# A minibinder for alkaline shock protein 23

A phenylalanine projects from a helix of alkaline shock protein 23, from Anaerococcus, and four side chains of an 85-residue minibinder gather around it. Every structure and effect described here is computed, and none rests on measurement.

Target sequence: MDRIENKEIQAEYANEVSEYTINDNVIAKIAKKVLTKTDGILELKKNVFSSIADNFTDGENTSGISIDVDDAKNAVVHTKIILEYGKKAQEVFASLDRNIKKEVYSLTGINVQAVKAEIVDVLTKEEYEEKNSKDKEDK

Starting binder sequence: SSFRSLSGREQFRISRAQIYKELDEAKTESEKDEFMNNGLQFIKWFEQNRHKIKDPEQLLGLQMTVALAKELTAEREREKAAANQ

Folding the sequences together gives this model.
């Protein structure tokens, strides 16, 4: 009798575990911070539709970054970037890939299995700054 | 967030204003095409993600916004078709 009661209590409490989960948005925010520090990447400029999508979702689609997570805590980071003219895409990507994987794992313990980047444009810094000046005037 | 606490109509009104502002800033044919392509991507995103929107007001606001995007992208497609004849 006593061992049966004690065993049932232990089994019930064994189902009560302290745990936390990481929202995909957190992974996207970490990846975006790495992106902004990566030499040769002009930050992908948000279009109005991406901004609207972020407003309707808890920022899950953060500025051209999306996260796929499987059931084994493996993440795939998808991003669209604008490359700075004169930078080598392979070198910029290798840096991005390494640093996203390192930073996400260091901060969350989540394994980024792959980084998949699409280079959607190549601009000089002058062209990028001209685009940003237009956006500032429209505030 | 404060946006998601608004009614669907208010969410749409704000989103519509933002869409028209960016549309008005698209001056070249290339910029107009980029706007259209971004709108098409947004529509596709909605179709893939609508099941994640649980709040009826957010779904309504998003549906109205997607409907506007469909109208604007269809109008641009018609403009391009007329220009290419």
């Amino acid at each position: 009798m006593d061992r049966i009661e004690n065993k049932e209590i232990q089994a019930e409490y064994a189902n009560e575990v302290s745990e936390y989960t990481i929202n995909d948005n957190v992974i996207a925010k970490i990846a975006k911070k790495v992106l902004t520090k990566t030499d040769g990447i002009l930050e992908l400029k948000k279009n109005v539709f991406s901004s609207i999508a972020d407003n309707f979702t808890d920022g899950e689609n953060t500025s051209g970054i999306s996260i796929d997570v499987d059931d084994a805590k493996n993440a795939v980071v998808h991003t669209k970037i604008i490359l700075e003219y004169g930078k080598k895409a392979q070198e910029v990507f290798a840096s991005l890939d390494r640093n996203i994987k390192k930073e996400v794992y260091s901060l969350t313990g989540i394994n980024v299995q792959a980084v998949k980047a699409e280079i959607v444009d190549v601009l000089t810094k002058e062209e990028y700054e001209e685009k940003n000046s237009k956006d500032k005037e429209d505030k | 967030s404060s946006f998601r606490s608004l009614s669907g109509r208010e969410q749409f009104r704000i989103s519509r204003a933002q869409i028209y502002k960016e549309l008005d800033e698209a001056k070249t044919e290339s910029e107009k095409d980029e706007f259209m392509n971004n709108g098409l991507q947004f529509i596709k995103w909605f179709e893939q993600n609508r099941h994640k929107i649980k709040d009826p007001e957010q779904l309504l606001g998003l549906q109205m916004t997607v409907a506007l995007a469909k109208e604007l992208t269809a109008e641009r497609e018609r403009e391009k078709a007329a220009a290419n004849q």

The phenylalanine is target F49, and its partners are binder I19 on helix 1 and F35, N38 and F42 on helix 2. With target V48, I52, A53 and F56, it forms a hydrophobic strip. Each candidate is made from the baseline, the best design so far, and compared with it.

1. Following F3W and F35L, the target is predicted to be bound about as well as by the baseline. In the binder's N-terminal loop, W3 keeps the contacts with target N55 and F56 and adds a hydrogen bond to the N55 backbone. Binder L35 still reaches target F49. Elsewhere, binder E22 loses its hydrogen bond to the backbone of target V48, which may offset any gain. Neither mutation is kept.

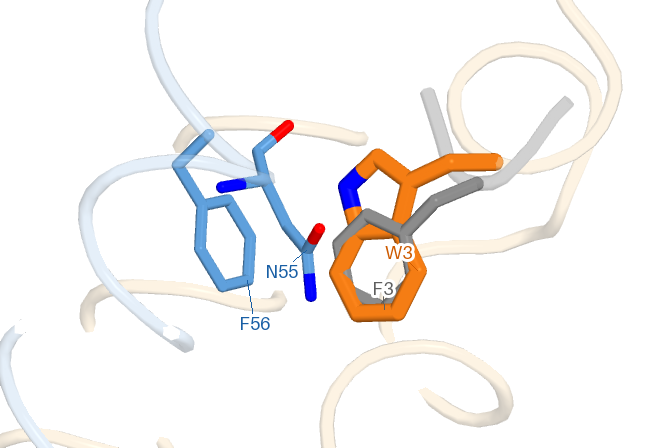
Binder F3W beside target N55 and F56, with the old side chain gray, the new one orange and target residues blue. Dashes in these pictures mark polar contacts in a single prediction; the text follows the consensus of the predictions, so the two can differ.

2. The E25K, F42Y, K52H variant is expected to bind the target about as well as the baseline. Binder Y42 covers target F49, I52 and A53 as phenylalanine does, suggesting that either aromatic ring fits. Binder position 25 has no lasting contact before or after, and position 52 gives up only a glancing one with target E60. The baseline stands.

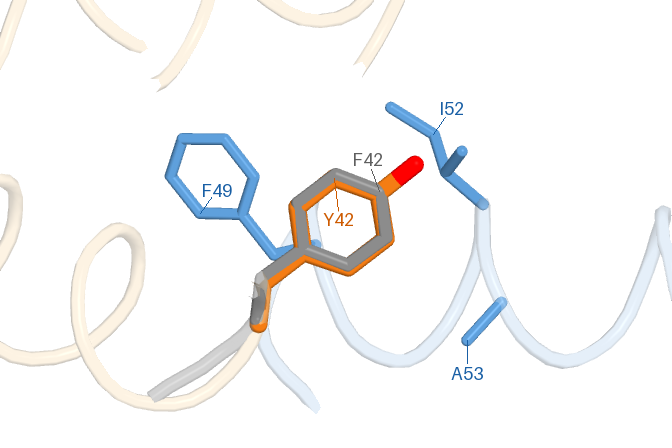
Binder F42Y with target F49, I52 and A53.

3. It would seem that I19L leaves predicted affinity where it is. On binder helix 1, leucine retains the contacts with target F49 and I52 and adds V48, although the hydrogen bond from binder E22 again disappears. The two isomeric side chains appear to suit the strip similarly, and the mutation is not adopted.

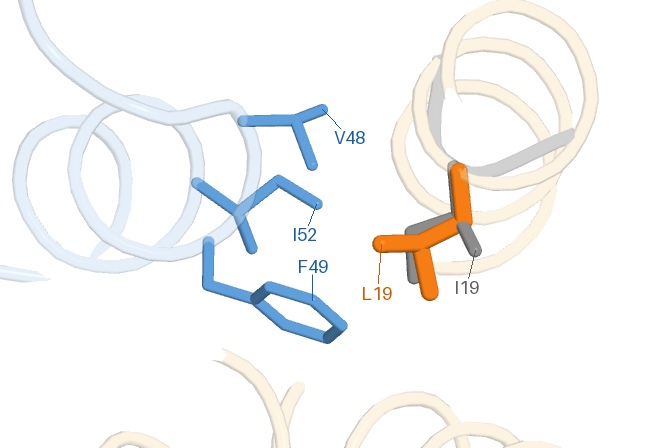
Binder I19L with target V48, F49 and I52.

4. For R4L with N37R, the prediction is an improvement on the baseline. Binder position 4 trades a salt bridge with target D58 for packing against target N55 and F56. On helix 2, where binder N37 has no regular partner, the longer, positively charged arginine lies against target H78 and forms a salt bridge with target D68. The binder also shifts on the target, and this candidate cannot divide the credit between the two mutations. Both enter the baseline.

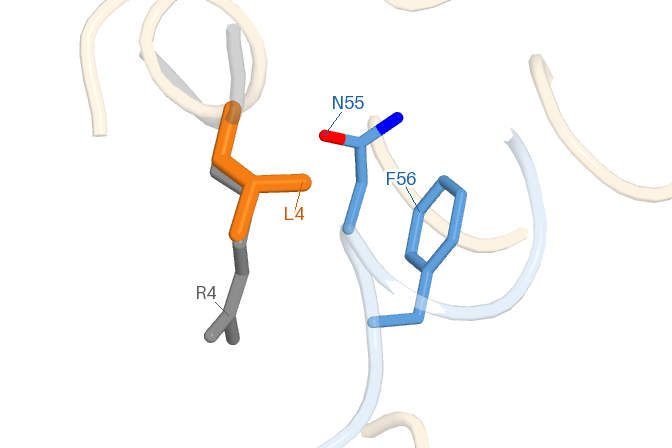
Binder R4L with target N55 and F56, the old binder superimposed on the new pose.

5. Following W45D, the target is expected to be bound about as well as before. Binder W45, on helix 2, rests on target A53, F56 and T57. Aspartate keeps the F56 contact and hydrogen bonds to target N25 and T62, while binder F3 and L4 lose their packing on target F56. Polar gains may roughly balance the lost nonpolar contact. The baseline retains tryptophan.

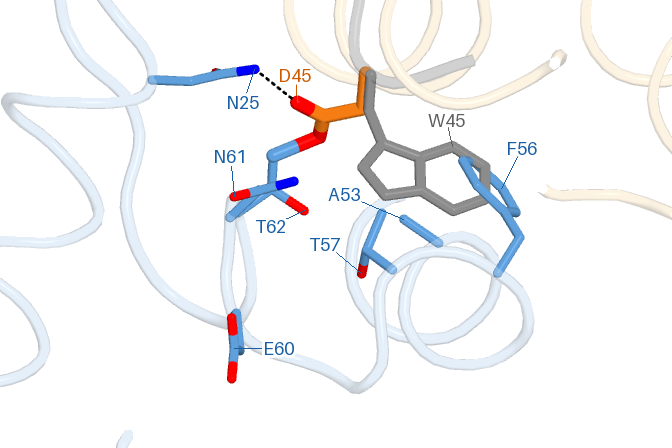
Binder W45D among target N25, A53, F56, T57 and T62.

6. The E22R, F35A variant is predicted to bind the target worse. Binder R22 still lies against target V48, but lacks glutamate's hydrogen bond to that backbone and its contact with target N47. Binder A35 hardly reaches target F49, and the pose moves. Losing either a hydrogen bond acceptor or an aromatic partner could explain the decline. Both mutations are dropped.

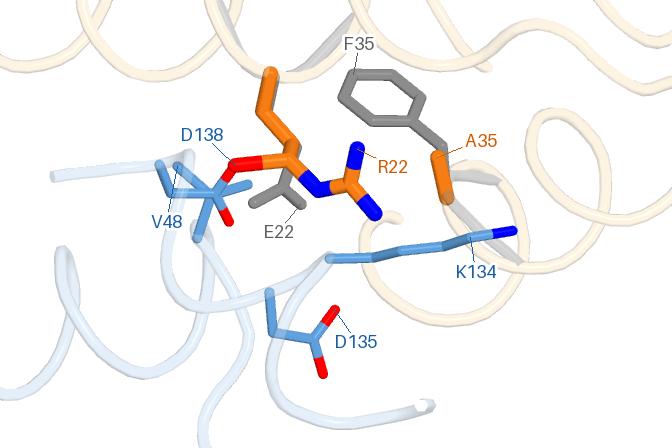
Binder E22R and F35A with target V48, K134, D135 and D138.

7. It would seem that G39A, Q41M and K44G, all on binder helix 2, leave predicted affinity higher. The methyl group of A39 meets target F49, which glycine only grazes. Binder M41 gives up glutamine's hydrogen bond to the backbone of target I65, but spreads across target D24, N25, S66 and I67 and bonds to N25 through its own backbone. K44G removes a salt bridge with target D24. Broader packing plausibly outweighs that loss, though no single mutation can be credited. All three are carried forward.

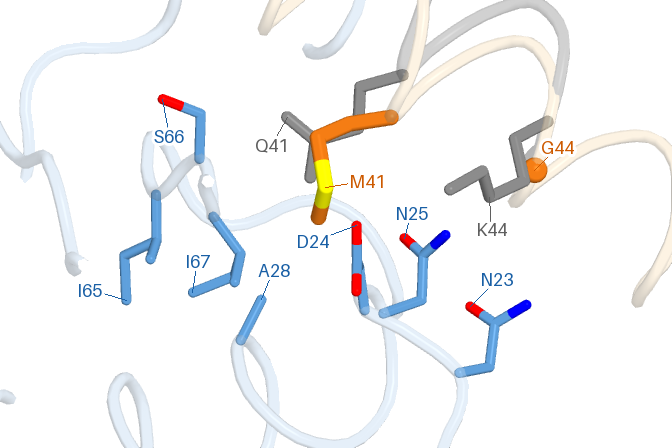
Binder Q41M and K44G with target D24, N25, I65, S66 and I67.

8. For I19T with E22H, computed binding falls below the baseline. Binder T19, smaller and more polar than isoleucine, holds target F49 but lets go of V48 and I52. Binder H22 touches target V48 without bonding to its backbone. Both changes appear to loosen helix 1 on the strip, and neither is retained.

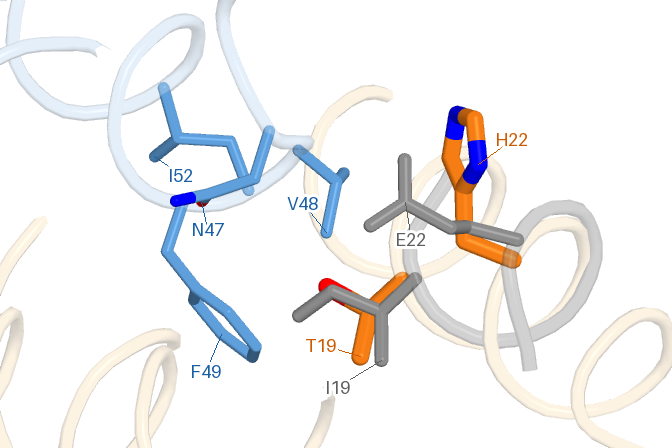
Binder I19T and E22H with target N47, V48, F49 and I52.

9. Following L23K, R37N and A39M, the target is predicted to be bound far worse. Binder N37 hydrogen bonds to target D68, but loses arginine's packing on target D68 and H78 and its bond to H78. Binder M39 still meets target F49, while nearby binder F42 leaves target A53. Binder position 23 makes no persistent target contact as either residue, so any effect there is presumably indirect. The causes cannot be separated here, and the baseline is unchanged.

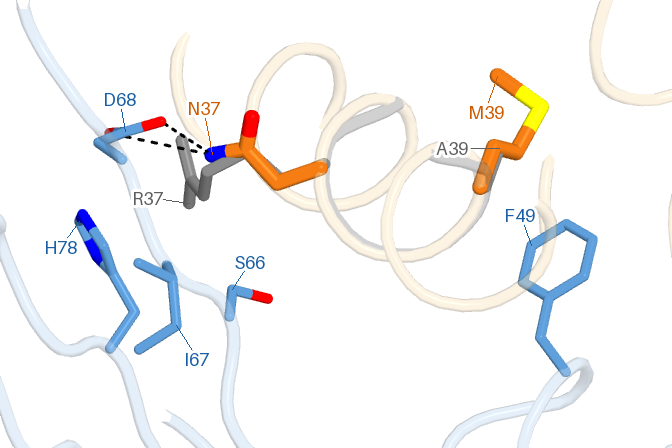
Binder R37N and A39M with target F49, S66, D68 and H78.

10. The A39L, F42L variant is modelled as binding the target far worse. Binder L39 leaves target F49 and only brushes V48, while binder L42 keeps target F49 and I52 but loses A53. The pose changes, and binder I19 and F35 also part from target F49. Extra bulk at one position and a missing ring at the other may spoil the fit around that phenylalanine. The pair is discarded.

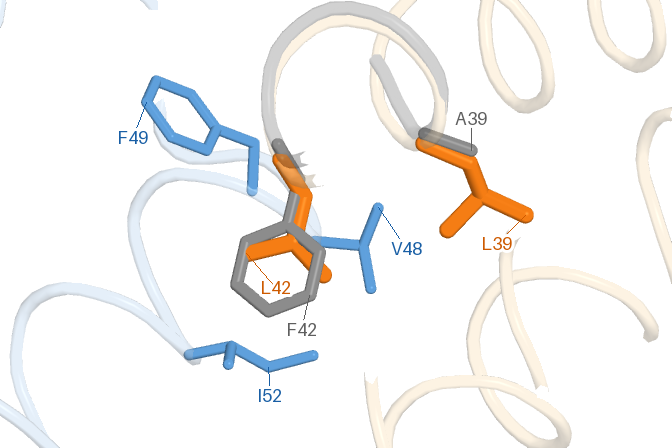
Binder F42L and A39L with target V48, F49 and I52.

11. It would seem that F35Y and M41P leave predicted affinity much lower. Binder Y35 keeps target F49 and adds V48. Binder P41, however, merely skims target G64 and I65, forfeiting methionine's broad packing and its backbone hydrogen bond to target N25. Proline lacks an amide hydrogen and tends to distort helices, making it the likelier cause, although it is not tested alone. Neither mutation is kept.

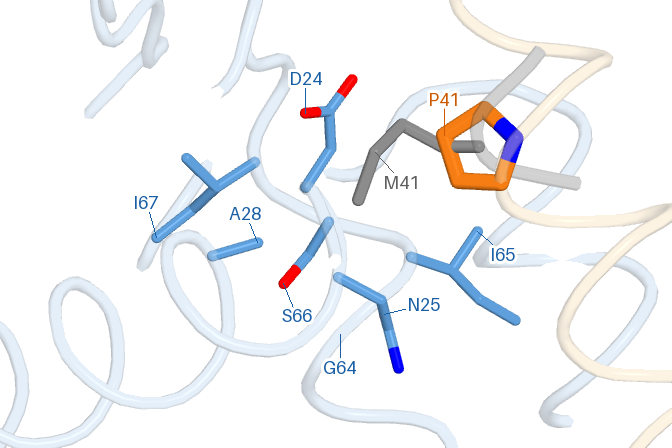
Binder M41P with target D24, N25, G64, I65, S66 and I67.

12. For R37N alone, the prediction is a large regression from the baseline. Binder R37 lies along target D68 and H78 and hydrogen bonds to H78, whereas asparagine makes only faint contact with target S66. This isolates the arginine as important, probably for its reach and its positive charge near an aspartate. The same mutation could be enough to account for candidate 9. Arginine stays.

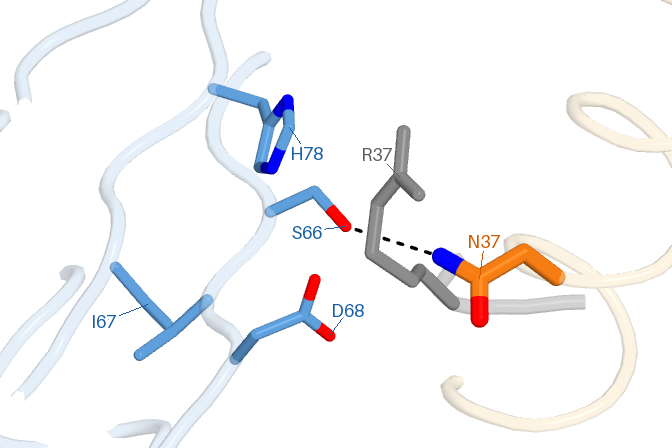
Binder R37N with target S66, I67, D68 and H78.

13. Following S1E, Q48M and A69K, the target is expected to be bound far worse. Binder position 1 remains without a steady partner, and binder M48 makes fuller contact with target N23 than glutamine does. On helix 3, binder K69 brings a charge to the edge of target F49 and I52. Meanwhile binder I19 loses target V48 and F49, and binder E22 loses its hydrogen bond. The lysine may disturb the hydrophobic cluster, but the mutated residues' own contacts do not explain so large a fall. The set is rejected.

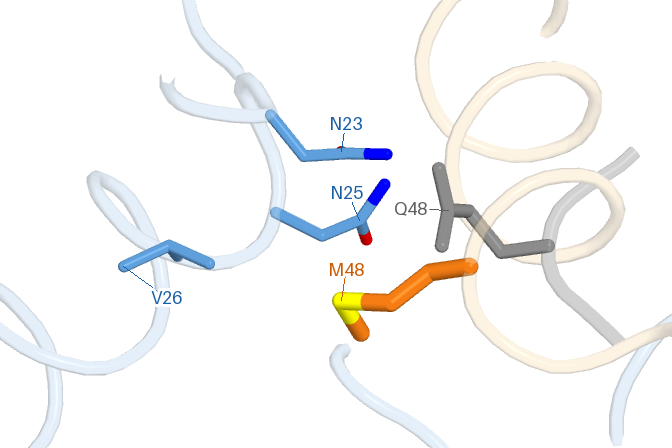
Binder Q48M with target N23, N25 and V26.

14. The A39W, Q48T variant is predicted to bind the target far worse. Binder W39 touches target F49 as alanine does, and binder position 48 stays at the fringe of target N23. On helix 1, however, binder S15 loses target I52 and binder I19 loses target V48. The large indole may crowd its neighbors off the strip. The baseline stands.

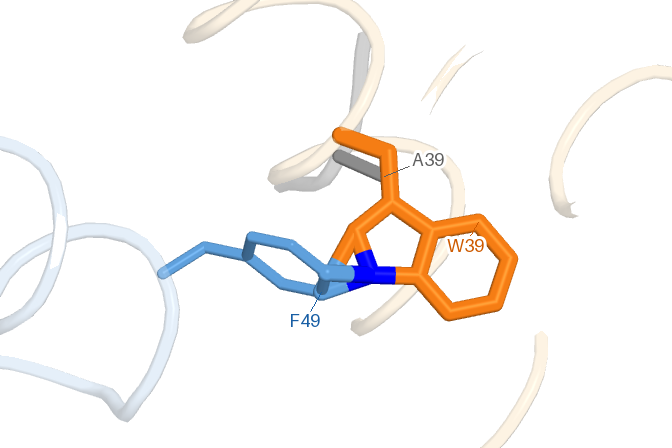
Binder A39W with target F49.

15. It would seem that M41Q, Q48E and K70E leave computed affinity lower. Binder Q41 bonds to the backbone of target I65, in place of methionine's contacts with target D24, N25, S66 and I67. Binder E48 gains a hydrogen bond to target N23, and binder position 70 has no stable contact either way. The lost methionine packing is the most plausible cost, and none of the mutations is adopted.

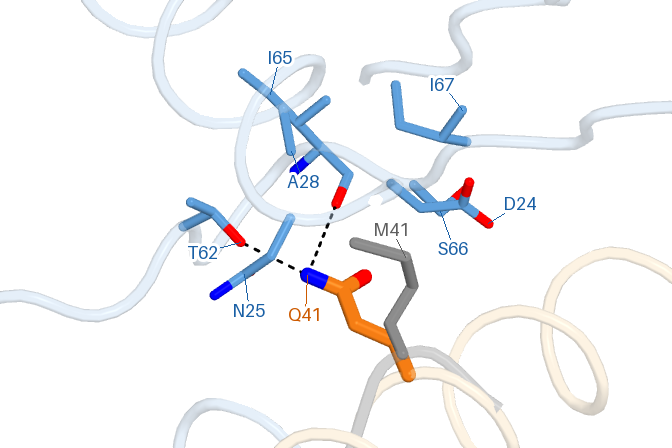
Binder M41Q with target D24, N25, I65, S66 and I67.

16. For W45D on the present baseline, the prediction is a large improvement. Binder W45 rests on target A53, F56, T57 and N61. Aspartate instead sits against target N61 and T62, hydrogen bonding to target N25 and to both the side chain and backbone of T62. Binder F42 and F46 take over from F3 and L4 on target F56, and binder R37 adds a bond to target S66. A compact carboxylate seems to suit this group of donors while leaving room for the neighboring rings. The same mutation is neutral in candidate 5, so its benefit appears to depend on one or more of G39A, Q41M and K44G. It joins the baseline.

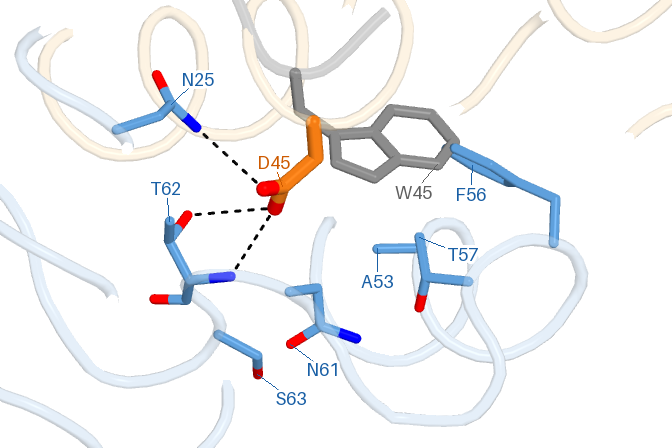
Binder W45D among target N25, F56, T57, N61 and T62.

17. Following F3L and M41Q, the target is predicted to be bound far worse. Binder position 3 only grazes target N55 with either side chain. Binder Q41 hydrogen bonds to target T62, but loses methionine's packing on target T62, S66 and I67 and its backbone bond to target N25. Binder N38 also leaves target F49. As in candidate 15, a new polar contact seems a poor replacement for the methionine, though glutamine again is not tested alone. Both mutations are dropped.

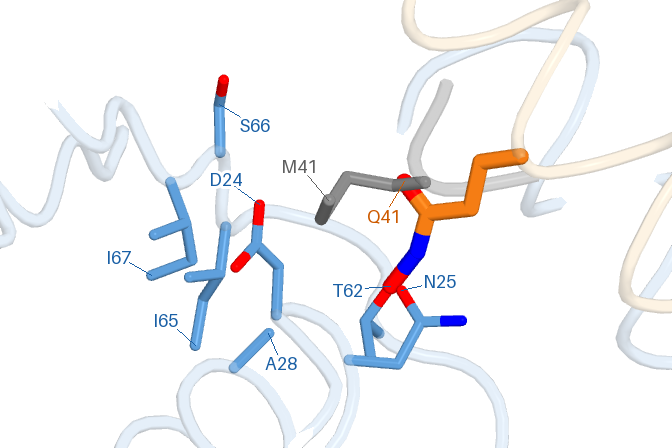
Binder M41Q with target N25, T62, S66 and I67.

18. The E22Q, R37L variant is expected to bind the target far worse. Binder Q22 preserves glutamate's contacts with target N47 and V48, including the hydrogen bond. Binder L37 rests on target V120, abandoning the bonds to target S66 and H78 and the salt bridge with target D68. The binder shifts, and its E34 switches from target K80 to K131. Together with candidate 12, this points to the missing arginine, whose polar interactions leucine cannot reproduce. The baseline is unchanged.

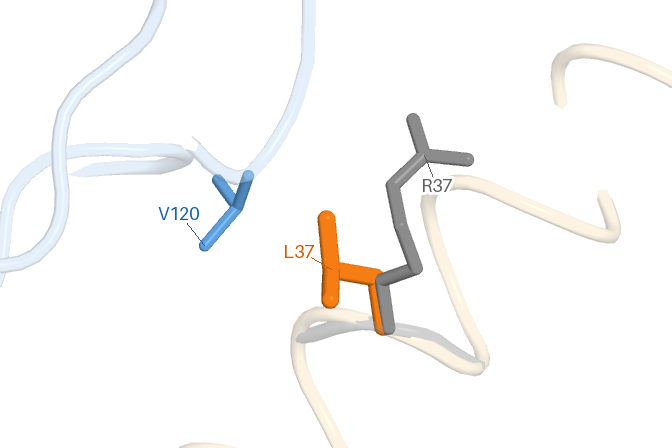
Binder R37L with target V120, the old binder superimposed on the new pose.

The best design overall is candidate 16, which carries R4L, N37R, G39A, Q41M, K44G and W45D. It is predicted to bind far better than the starting design, and its interface is modelled with confidence.

Final binder sequence: SSFLSLSGREQFRISRAQIYKELDEAKTESEKDEFMRNALMFIGDFEQNRHKIKDPEQLLGLQMTVALAKELTAEREREKAAANQ

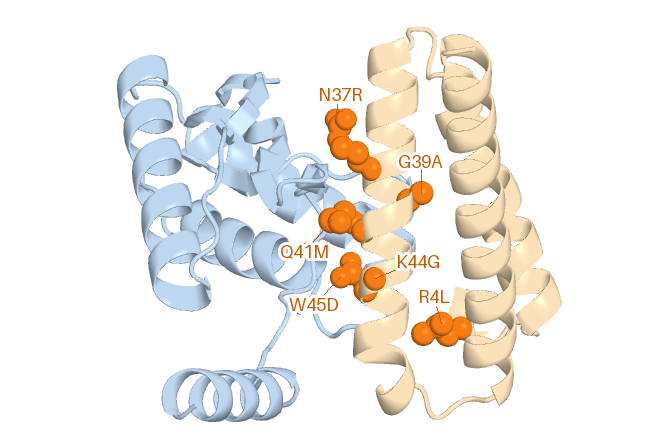
The whole final complex, with the target pale blue, the binder pale orange and side chains that differ from the start as orange spheres.

The predictions favor a binder that covers the target's hydrophobic strip while helix 2 engages the more polar surface beside it. The clearest evidence, from single mutations, supports arginine at binder position 37, reaching target S66, D68 and H78, and aspartate at binder position 45, bonding to target N25 and T62. The aspartate is favored in the company of binder A39, M41 and G44. Combined mutations suggest that binder position 41 needs a flexible, nonpolar side chain such as methionine to lie across target S66 and I67.

Around target F49, the favored binder has isoleucine or leucine at 19, a sizable hydrophobic residue at 35, a small alanine at 39 and an aromatic ring at 42. Its E22 bonds to the backbone of target V48, although several candidates lose that bond without a net penalty. Binder F42, F46, I53 and L62 supply nonpolar cover for target F56.

The predictions argue against shorter, uncharged residues at binder position 37. With less certainty, because the mutations come in groups, they also disfavor proline or glutamine at 41, bulk at 39, smaller side chains at 19, 35 and 42, and a charge at 69 beside the hydrophobic strip.